Biochemist: The target is a CHC2 zinc finger domain-containing protein from an unclassified Faecalibacterium: MSLYQKIKSAITVRQVGEMYGMEPDRHGMVCCPFHSDSDPSMKLNDTYYYCFGCGANGDAIDLTAKLFDLNPRQAAEKLASDFGLDPDKPPANAIALPPPSAA

The starting nanobody is: QVQLQESGGGLVQPGGSLRLSCAASGDIGYIYIEGWYRQSPGKQRELVATIDDDGFTIHVYSVKGRFTISRENAKNAWYLQMNSLKPEDTGVYYCHAFDEGLRQSWGQGTQVTVSS

In silico complex, binder last:
């Protein structure tokens, strides 16, 4: 199983947003970091993000890549490091633990 | 990829009502977000309302309280109920889907004209 597949099976896009300082509400809505707006316009769900204001969208790796201006490999490696995934070991049956809460 | 077809547009007097329908067909898959957009003459296409796979809805301020998006998963369809229509609601209305392949699909549009 590739590092990309491990990340997609273990980490939700909401968890990525929370790891990197976003505070999505109970519906997964947050102010979009990629365009100026005054109201939450970006949905963070388990497998995708989508901004209703600017159309930015993708998966967990895409979100990380765009947030940190990384290529997909660098973004995947960053996620593995920050979430404590072993890139050389396939997941047994695990979903990654929730990231630390900002609360 | 999903294919989308709108219906239900037409000419209506101010204060009237219309119900738009969007029928999905083809390779539908799992749809994350269903939506309605509109384009008035001389303007860019703008969001009207969305419903996501959690059932959460967004209605833009200008239609809130007058328009309601709804979904029938068994029919692969979603709707826009438009009440208290105003001339500024005139435009071409497009249904929209964002699916599990991270693809966006659009219908061809249906004309809504509100005039006395």
């Amino acid at each position: 199983m590739s590092l990309y597949q491990k990340i997609k099976s273990a980490i939700t896009v909401r968890q990525v947003g929370e790891m990197y300082g976003m505070e999505p509400d109970r519906h997964g809505m947050v102010c979009c970091p990629f365009h100026s707006d005054s109201d939450p316009s970006m949905k963070l769900n388990d497998t995708y993000y989508y901004c209703f204001g600017c159309g930015a969208n993708g998966d967990a790796i895409d979100l990380t890549a765009k947030l940190f201006d990384l290529n997909p490999r660098q973004a995947a490696e960053k996620l593995a490091s920050d979430f404590g995934l072993d890139p050389d070991k396939p997941p047994a049956n695990a979903i990654a633990l929730p990231p630390p809460s900002a609360a | 990829q999903v294919q989308l077809q709108e219906s239900g547009g037409g000419l209506v007097q101010p204060g009237g009502s219309l119900r738009l329908s969007c029928a999905a067909s083809g390779d539908i898959g799992y749809i994350y977000i269903e939506g309605w957009y509109r384009q008035s003459p001389g303007k860019q296409r703008e969001l009207v309302a969305t419903i996501d796979d959690d059932g959460f809805t967004i209605h833009v301020y200008s239609v809130k309280g007058r328009f309601t998006i709804s979904r029938e998963n068994a029919k692969n369809a979603w709707y826009l109920q438009m009440n208290s229509l105003k001339p500024e609601d005139t435009g071409v209305y497009y249904c929209h889907a964002f699916d599990e392949g991270l693809r966006q699909s659009w219908g061809q549009g249906t004309q809504v004209t509100v005039s006395s």

Where do they meet?

Structural biologist: The nanobody covers the target's aromatic Tyr48, Tyr50 and Phe52. Its CDR2 loop also reaches His27, Met29, Lys43 and Asn45, while CDR3 extends to Asn57 and Gly58. Numbering runs sequentially along each chain, without an antibody scheme. All structures and binding effects here come from structure prediction, not laboratory measurement.

Biochemist: What does Y32L/F56Y do to the nanobody?

Structural biologist: Tyr32 hydrogen-bonds to target Thr47 and touches Tyr48; Phe56 lies against target His27 and Met29. Predicted binding is improved, making this the working design. The hydrogen bond goes, both positions keep their packing, and binder Leu102 gains contact with target Asp59. Neither substitution can be credited alone.

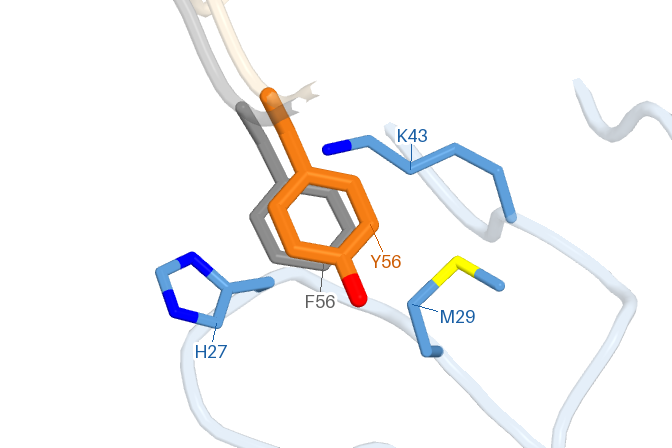
F56Y, with the old side chain gray, the new one orange, and target His27, Met29 and Lys43 blue. These views use one predicted model apiece and draw its polar contacts as dashes; the text counts only contacts that most of the models share.

Biochemist: And D53R?

Structural biologist: Asp53 hydrogen-bonds to target Asn45 and Tyr48. The substitution is predicted to be deleterious. Arginine finds no stable partner, and binder Asp54 loses its bonds to target Lys43 and Asn45. A bulky positive residue may be unwelcome near that lysine.

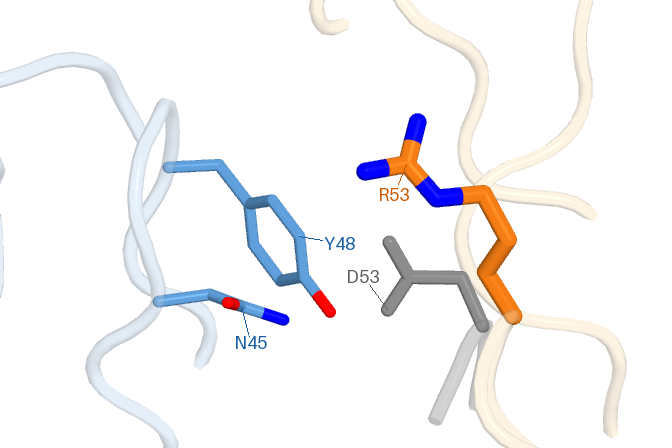
D53R beside target Asn45 and Tyr48.

Biochemist: How about D52S/L102V?

Structural biologist: Asp52 forms a salt bridge with target Lys43, and Leu102 touches target Gly58 and Asp59. Predicted binding is greatly reduced. Serine meets Lys43 without pairing its charge, valine reaches only Gly58, and binder Leu47 and Asp54 lose contact with target Phe52 and Asn45, respectively. The missing salt bridge is one plausible cause.

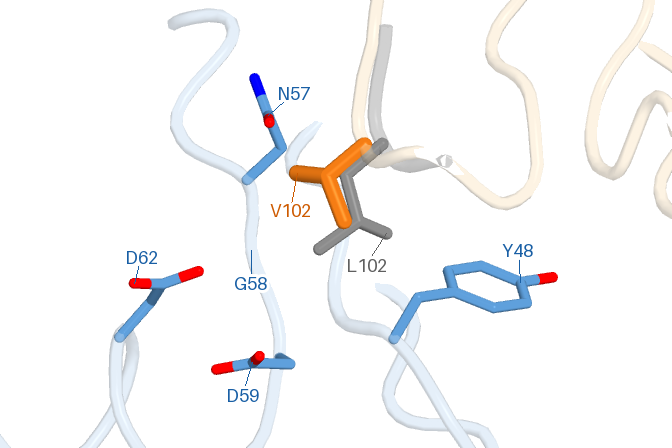
L102V near target Asn57, Gly58 and Asp59.

Biochemist: What happens with I33T/I58V/L102D?

Structural biologist: Ile33 touches all three target aromatics, Ile58 meets target Met29 and Phe52, and Leu102 meets Gly58 and Asp59. This candidate is predicted to be strongly deleterious, with no reliable placement on the target. Lost hydrophobic surface or repulsion from Asp59 could contribute.

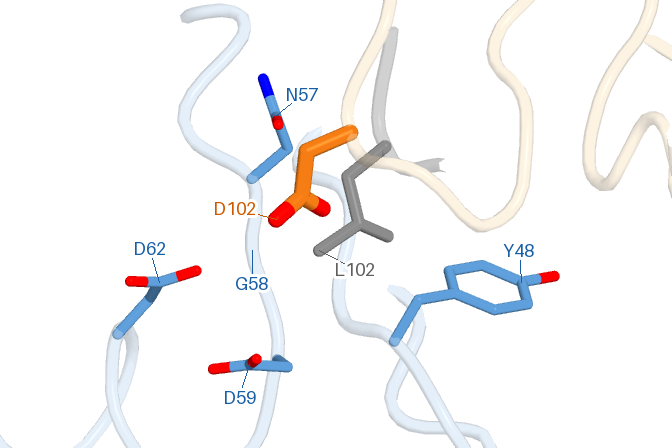
L102D overlaid on the earlier design's pose, near target Gly58, Asp59 and Asp62.

Biochemist: And F98L/L102R?

Structural biologist: Phe98 rests against target Tyr48, Tyr50 and Asn57, and Leu102 against Gly58 and Asp59. Predicted binding is sharply reduced. The complex is too uncertain to assign contacts, though removing a ring from beside two tyrosines may be costly.

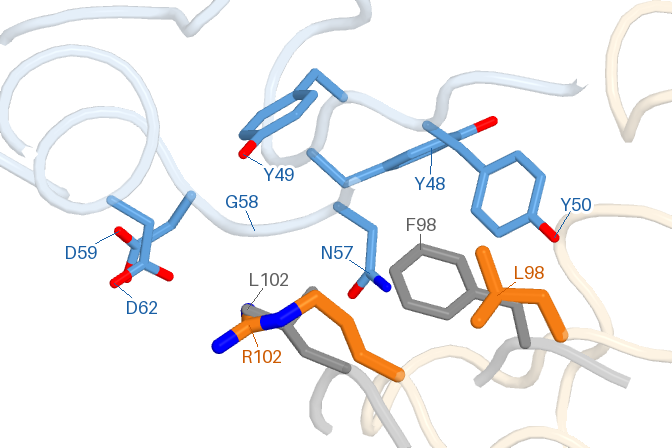
F98L/L102R with target Tyr48, Tyr50, Asn57 and Asp59.

Biochemist: What about L32F/T50I/F98L?

Structural biologist: Leu32 touches target Tyr48, Thr50 touches target Phe52, and Phe98 has those same partners. Predicted binding is again greatly reduced. Phe32 and Ile50 keep their contacts, but Leu98 misses Tyr48, and binder Gln104 stops packing against target Tyr50. Suspicion falls on the shared F98L, although it is not isolated.

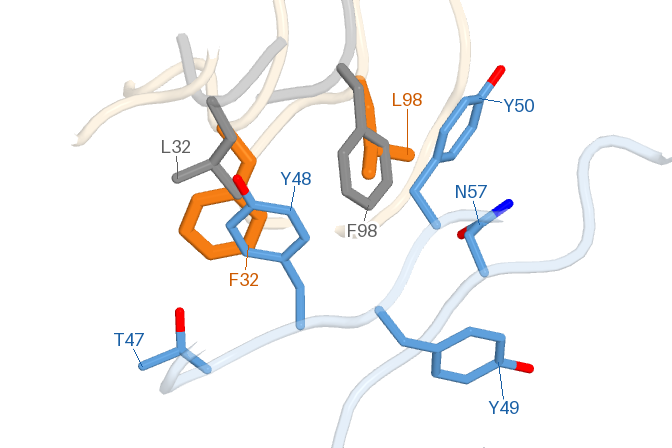
L32F/F98L with target Tyr48, Tyr50 and Asn57.

Biochemist: How does I31M/I33L/D54G fare?

Structural biologist: Ile31 has no consistent partner, Ile33 touches the three target aromatics, and Asp54 bonds to target Lys43 and Asn45. The combination is predicted to be beneficial and becomes the working design. Leu33 keeps the aromatic contacts, Met31 and Gly54 make no lasting ones, and binder Asp52 adds packing against Lys43. Binder Asp53 loses its hydrogen bonds, so the polar contacts at 53 and 54 appear dispensable. The contacts do not clearly explain the gain.

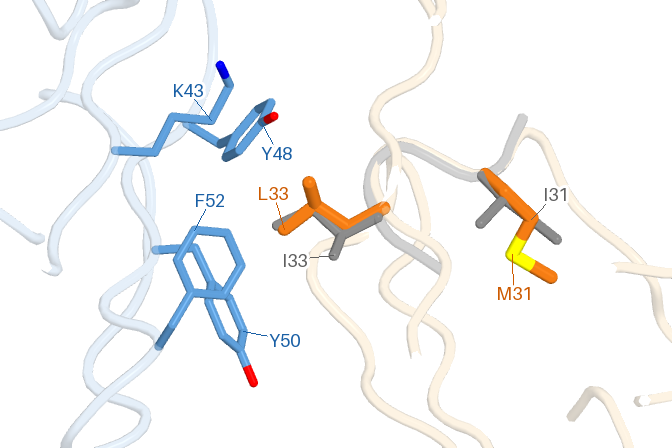
I31M/I33L with target Lys43, Tyr48, Tyr50 and Phe52.

Biochemist: And Y56L/L102Y/Q104S?

Structural biologist: Tyr56 now touches only target His27, Leu102 meets Gly58 and Asp59, and Gln104 both packs against and hydrogen-bonds to target Tyr50. Predicted binding is reduced. Leu56 keeps His27, and Tyr102 adds target Tyr48 and a hydrogen bond to Thr47's backbone. However, Ser104 retains only its hydrogen bond, and binder Ile58 loses target Phe52. Those losses may outweigh the additions.

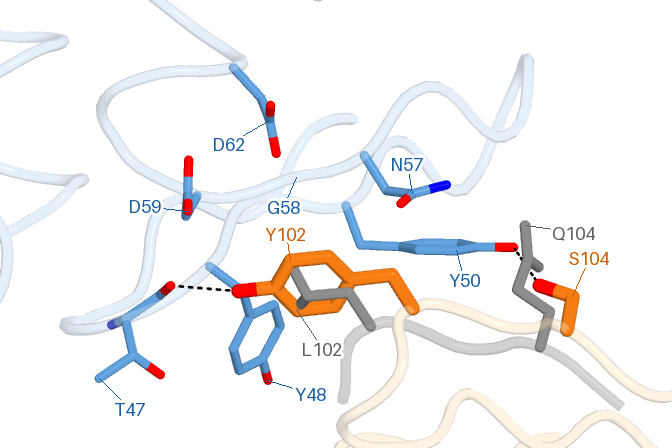
L102Y/Q104S with target Thr47, Tyr48, Tyr50 and Asp59.

Biochemist: What does L33R/Q104V do?

Structural biologist: Leu33 sits on the target aromatics, and Gln104 bonds to one of them, Tyr50. The pair is predicted to be highly deleterious, and no dependable arrangement emerges. Burying a charge there is probably unfavorable, and valine's side chain cannot hydrogen-bond.

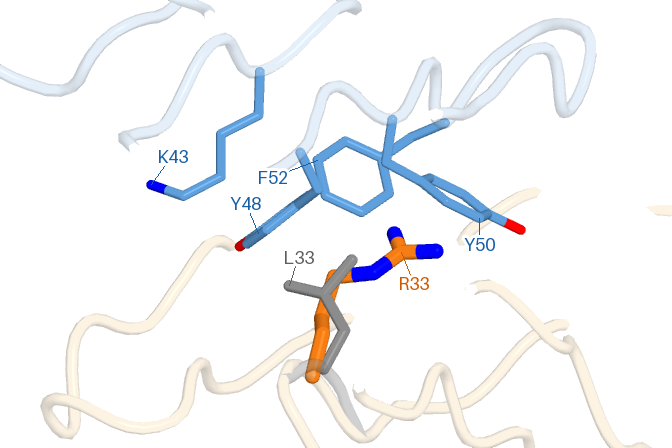
L33R overlaid on the earlier design's pose, with target Tyr48, Tyr50 and Phe52.

Biochemist: And L33P by itself?

Structural biologist: It replaces the same leucine on the aromatic patch. Predicted binding is greatly reduced, leaving the nanobody's position uncertain. Proline may distort the backbone while offering less reach.

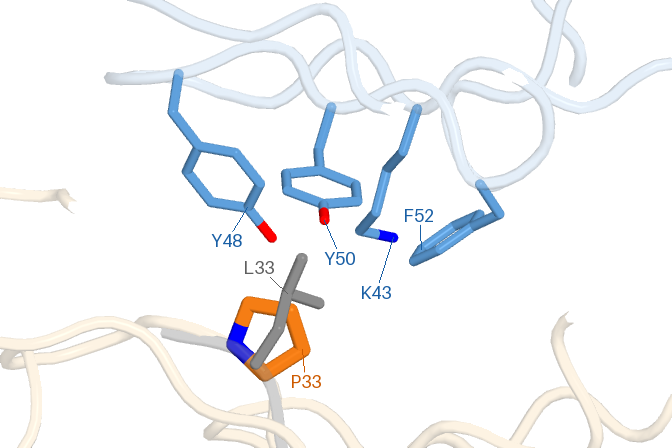
L33P overlaid on the earlier design's pose, beside target Tyr48, Tyr50 and Phe52.

Biochemist: What about L33N?

Structural biologist: Leucine's contacts with the three rings are again at stake. Asparagine is predicted to be strongly deleterious and yields no trustworthy complex. Its size is similar, so polarity is the likelier problem.

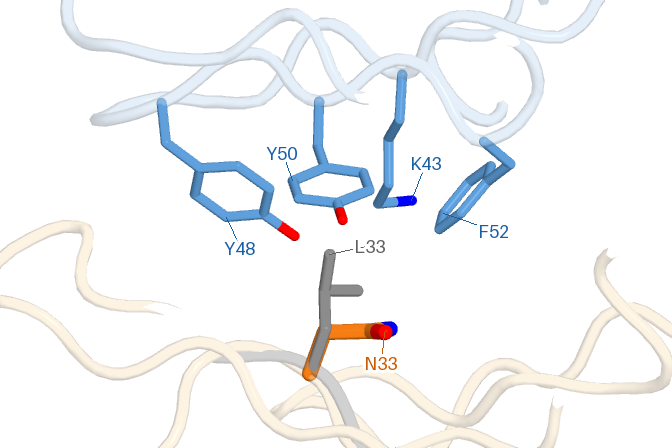
L33N overlaid on the earlier design's pose, near target Tyr48, Tyr50 and Phe52.

Biochemist: And L33Q?

Structural biologist: Here a longer amide replaces the leucine on those rings. Predicted binding is sharply reduced. Glutamine touches target Tyr48 and Phe52, even hydrogen-bonding to Tyr48, but loses Tyr50. One hydrogen bond apparently cannot replace nonpolar packing across this patch.

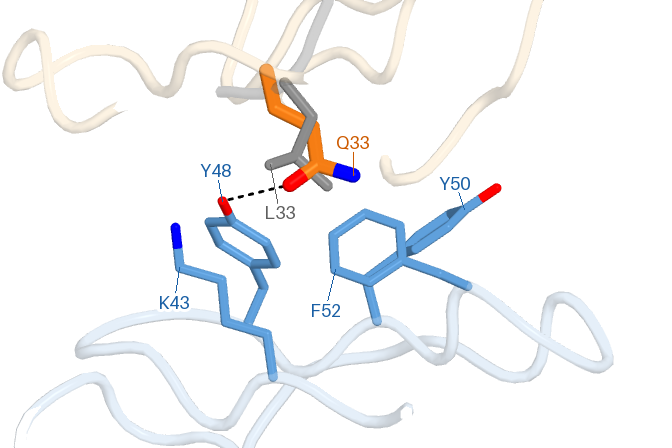
L33Q with target Tyr48, Tyr50 and Phe52.

Biochemist: How about D52Y?

Structural biologist: Asp52 lies against target Lys43 and pairs with its charge. The substitution is predicted to be highly deleterious. Tyrosine touches Lys43 and Tyr48, but the salt bridge disappears and binder Leu33 loses Tyr48. This suggests the charge matters, though the ring may also crowd its neighbors.

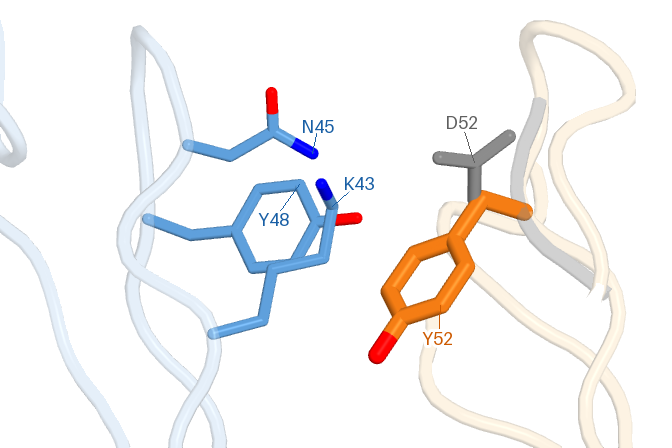
D52Y with target Lys43, Asn45 and Tyr48.

Biochemist: What happens with D99M?

Structural biologist: Asp99, in CDR3, has no persistent target contact. Predicted binding is improved, and this candidate becomes the working design. Methionine has no persistent partner either, while binder Leu102 and Gln104 lose packing against target Asp59 and Tyr50, respectively. The contacts leave this gain unexplained.

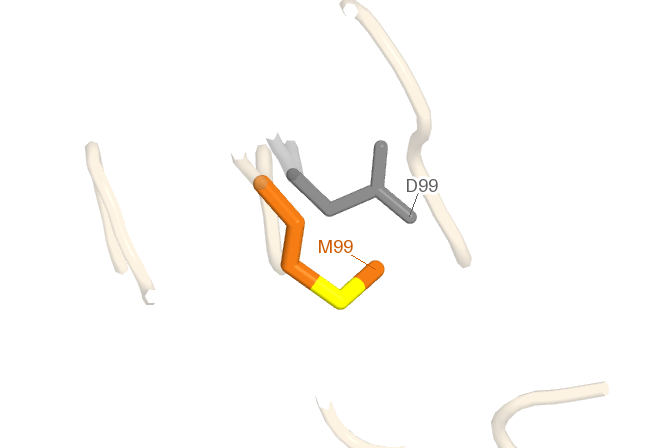
D99M, with no target residue close enough to be drawn.

Biochemist: And L32R/D52N/I58L?

Structural biologist: Leu32 touches target Tyr48, Asp52 pairs with Lys43, and Ile58 now meets only Met29. Predicted binding is greatly reduced, with no reliable bound position. Neutralizing Asp52 is a plausible cause, but the other substitutions could contribute.

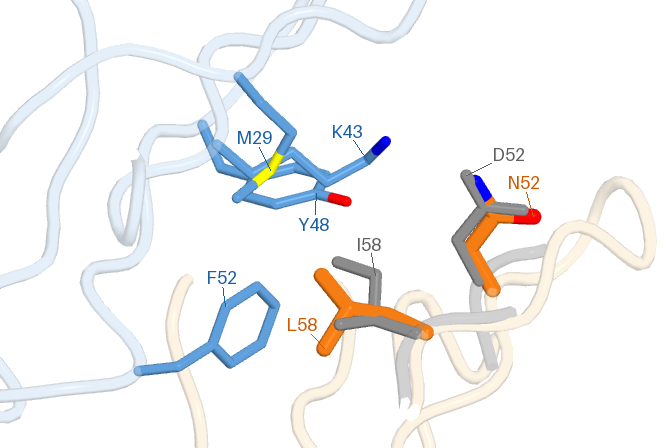
D52N/I58L overlaid on the earlier design's pose, with target Met29, Lys43, Tyr48 and Phe52.

Biochemist: What about T50K/Y56L?

Structural biologist: Thr50 rests against target Phe52, and Tyr56 against target His27. The pair is predicted to be strongly deleterious, and the interface is uncertain. A long, charged lysine may fit poorly against Phe52, though Y56L cannot be excluded.

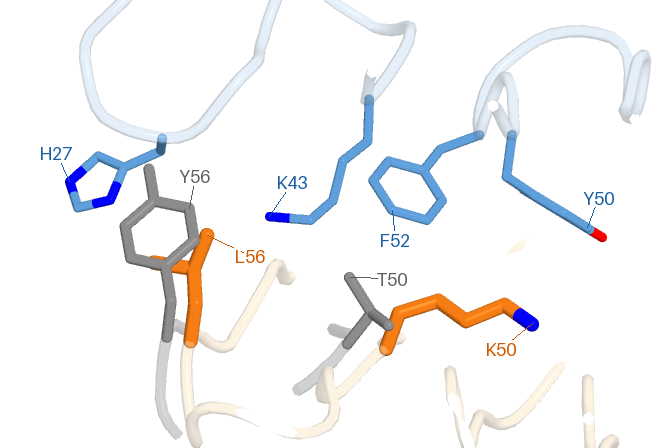
T50K/Y56L with target His27, Lys43, Tyr50 and Phe52.

Biochemist: And F98I/L102S/Q104F?

Structural biologist: Phe98 touches target Tyr48, Tyr50 and Asn57, Leu102 touches Gly58, and Gln104 hydrogen-bonds to Tyr50. Predicted binding is sharply reduced, and no convincing placement results. Altering all three probably undermines CDR3's fit around the tyrosines.

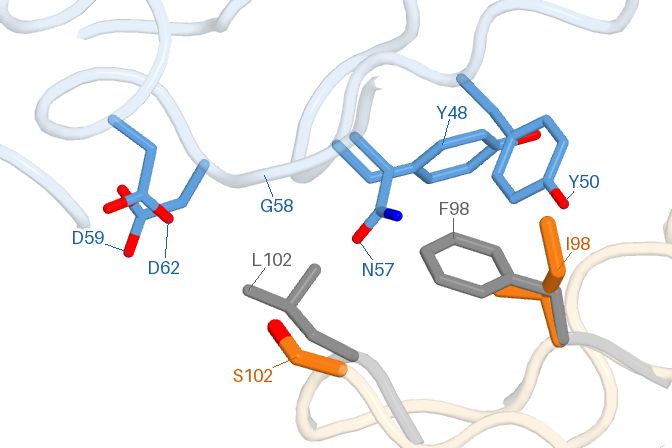
F98I/L102S overlaid on the earlier design's pose, with target Tyr48, Tyr50, Asn57 and Gly58.

Biochemist: Which design is best overall?

Structural biologist: The one carrying I31M/Y32L/I33L/D54G/F56Y/D99M. Its predicted binding is greatly improved over the start, and its interface is confidently modelled: QVQLQESGGGLVQPGGSLRLSCAASGDIGYMLLEGWYRQSPGKQRELVATIDDGGYTIHVYSVKGRFTISRENAKNAWYLQMNSLKPEDTGVYYCHAFMEGLRQSWGQGTQVTVSS

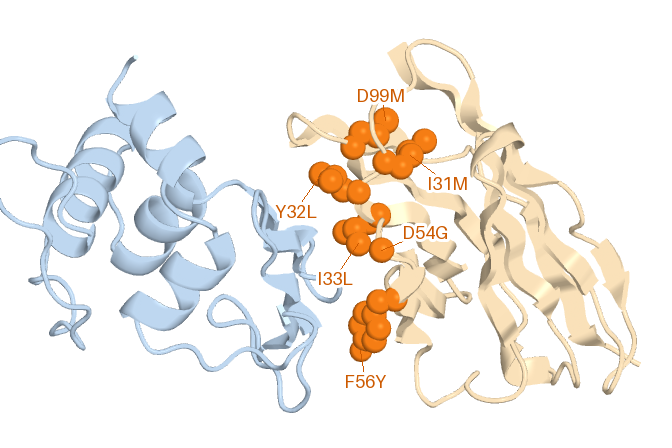
The final complex, with the target pale blue, the binder pale orange, and side chains differing from the start as orange spheres.

Biochemist: So what does this target want from a binder?

Structural biologist: The predictions favor hydrophobic cover for its Tyr48, Tyr50 and Phe52, plus an acidic partner for Lys43. The clearest evidence supports an aliphatic leucine or isoleucine at binder position 33 and aspartate at 52. Phenylalanine at 98 also looks preferred, though only combined substitutions support that.

Around this core, binder Leu32 meets target Tyr48, Leu47 and Thr50 meet Phe52, Tyr56 meets His27, Ile58 meets Met29, and Leu102 meets Gly58. Binder His96 and Gln104 supply hydrogen bonds to target Tyr50, and methionine is favored over aspartate at 99 without a lasting contact.

The predictions argue against polar residues or proline at 33, losing the charge at 52, and arginine at 53. More tentatively, they discourage aliphatic replacements at 98 and charged residues at 50 or 102.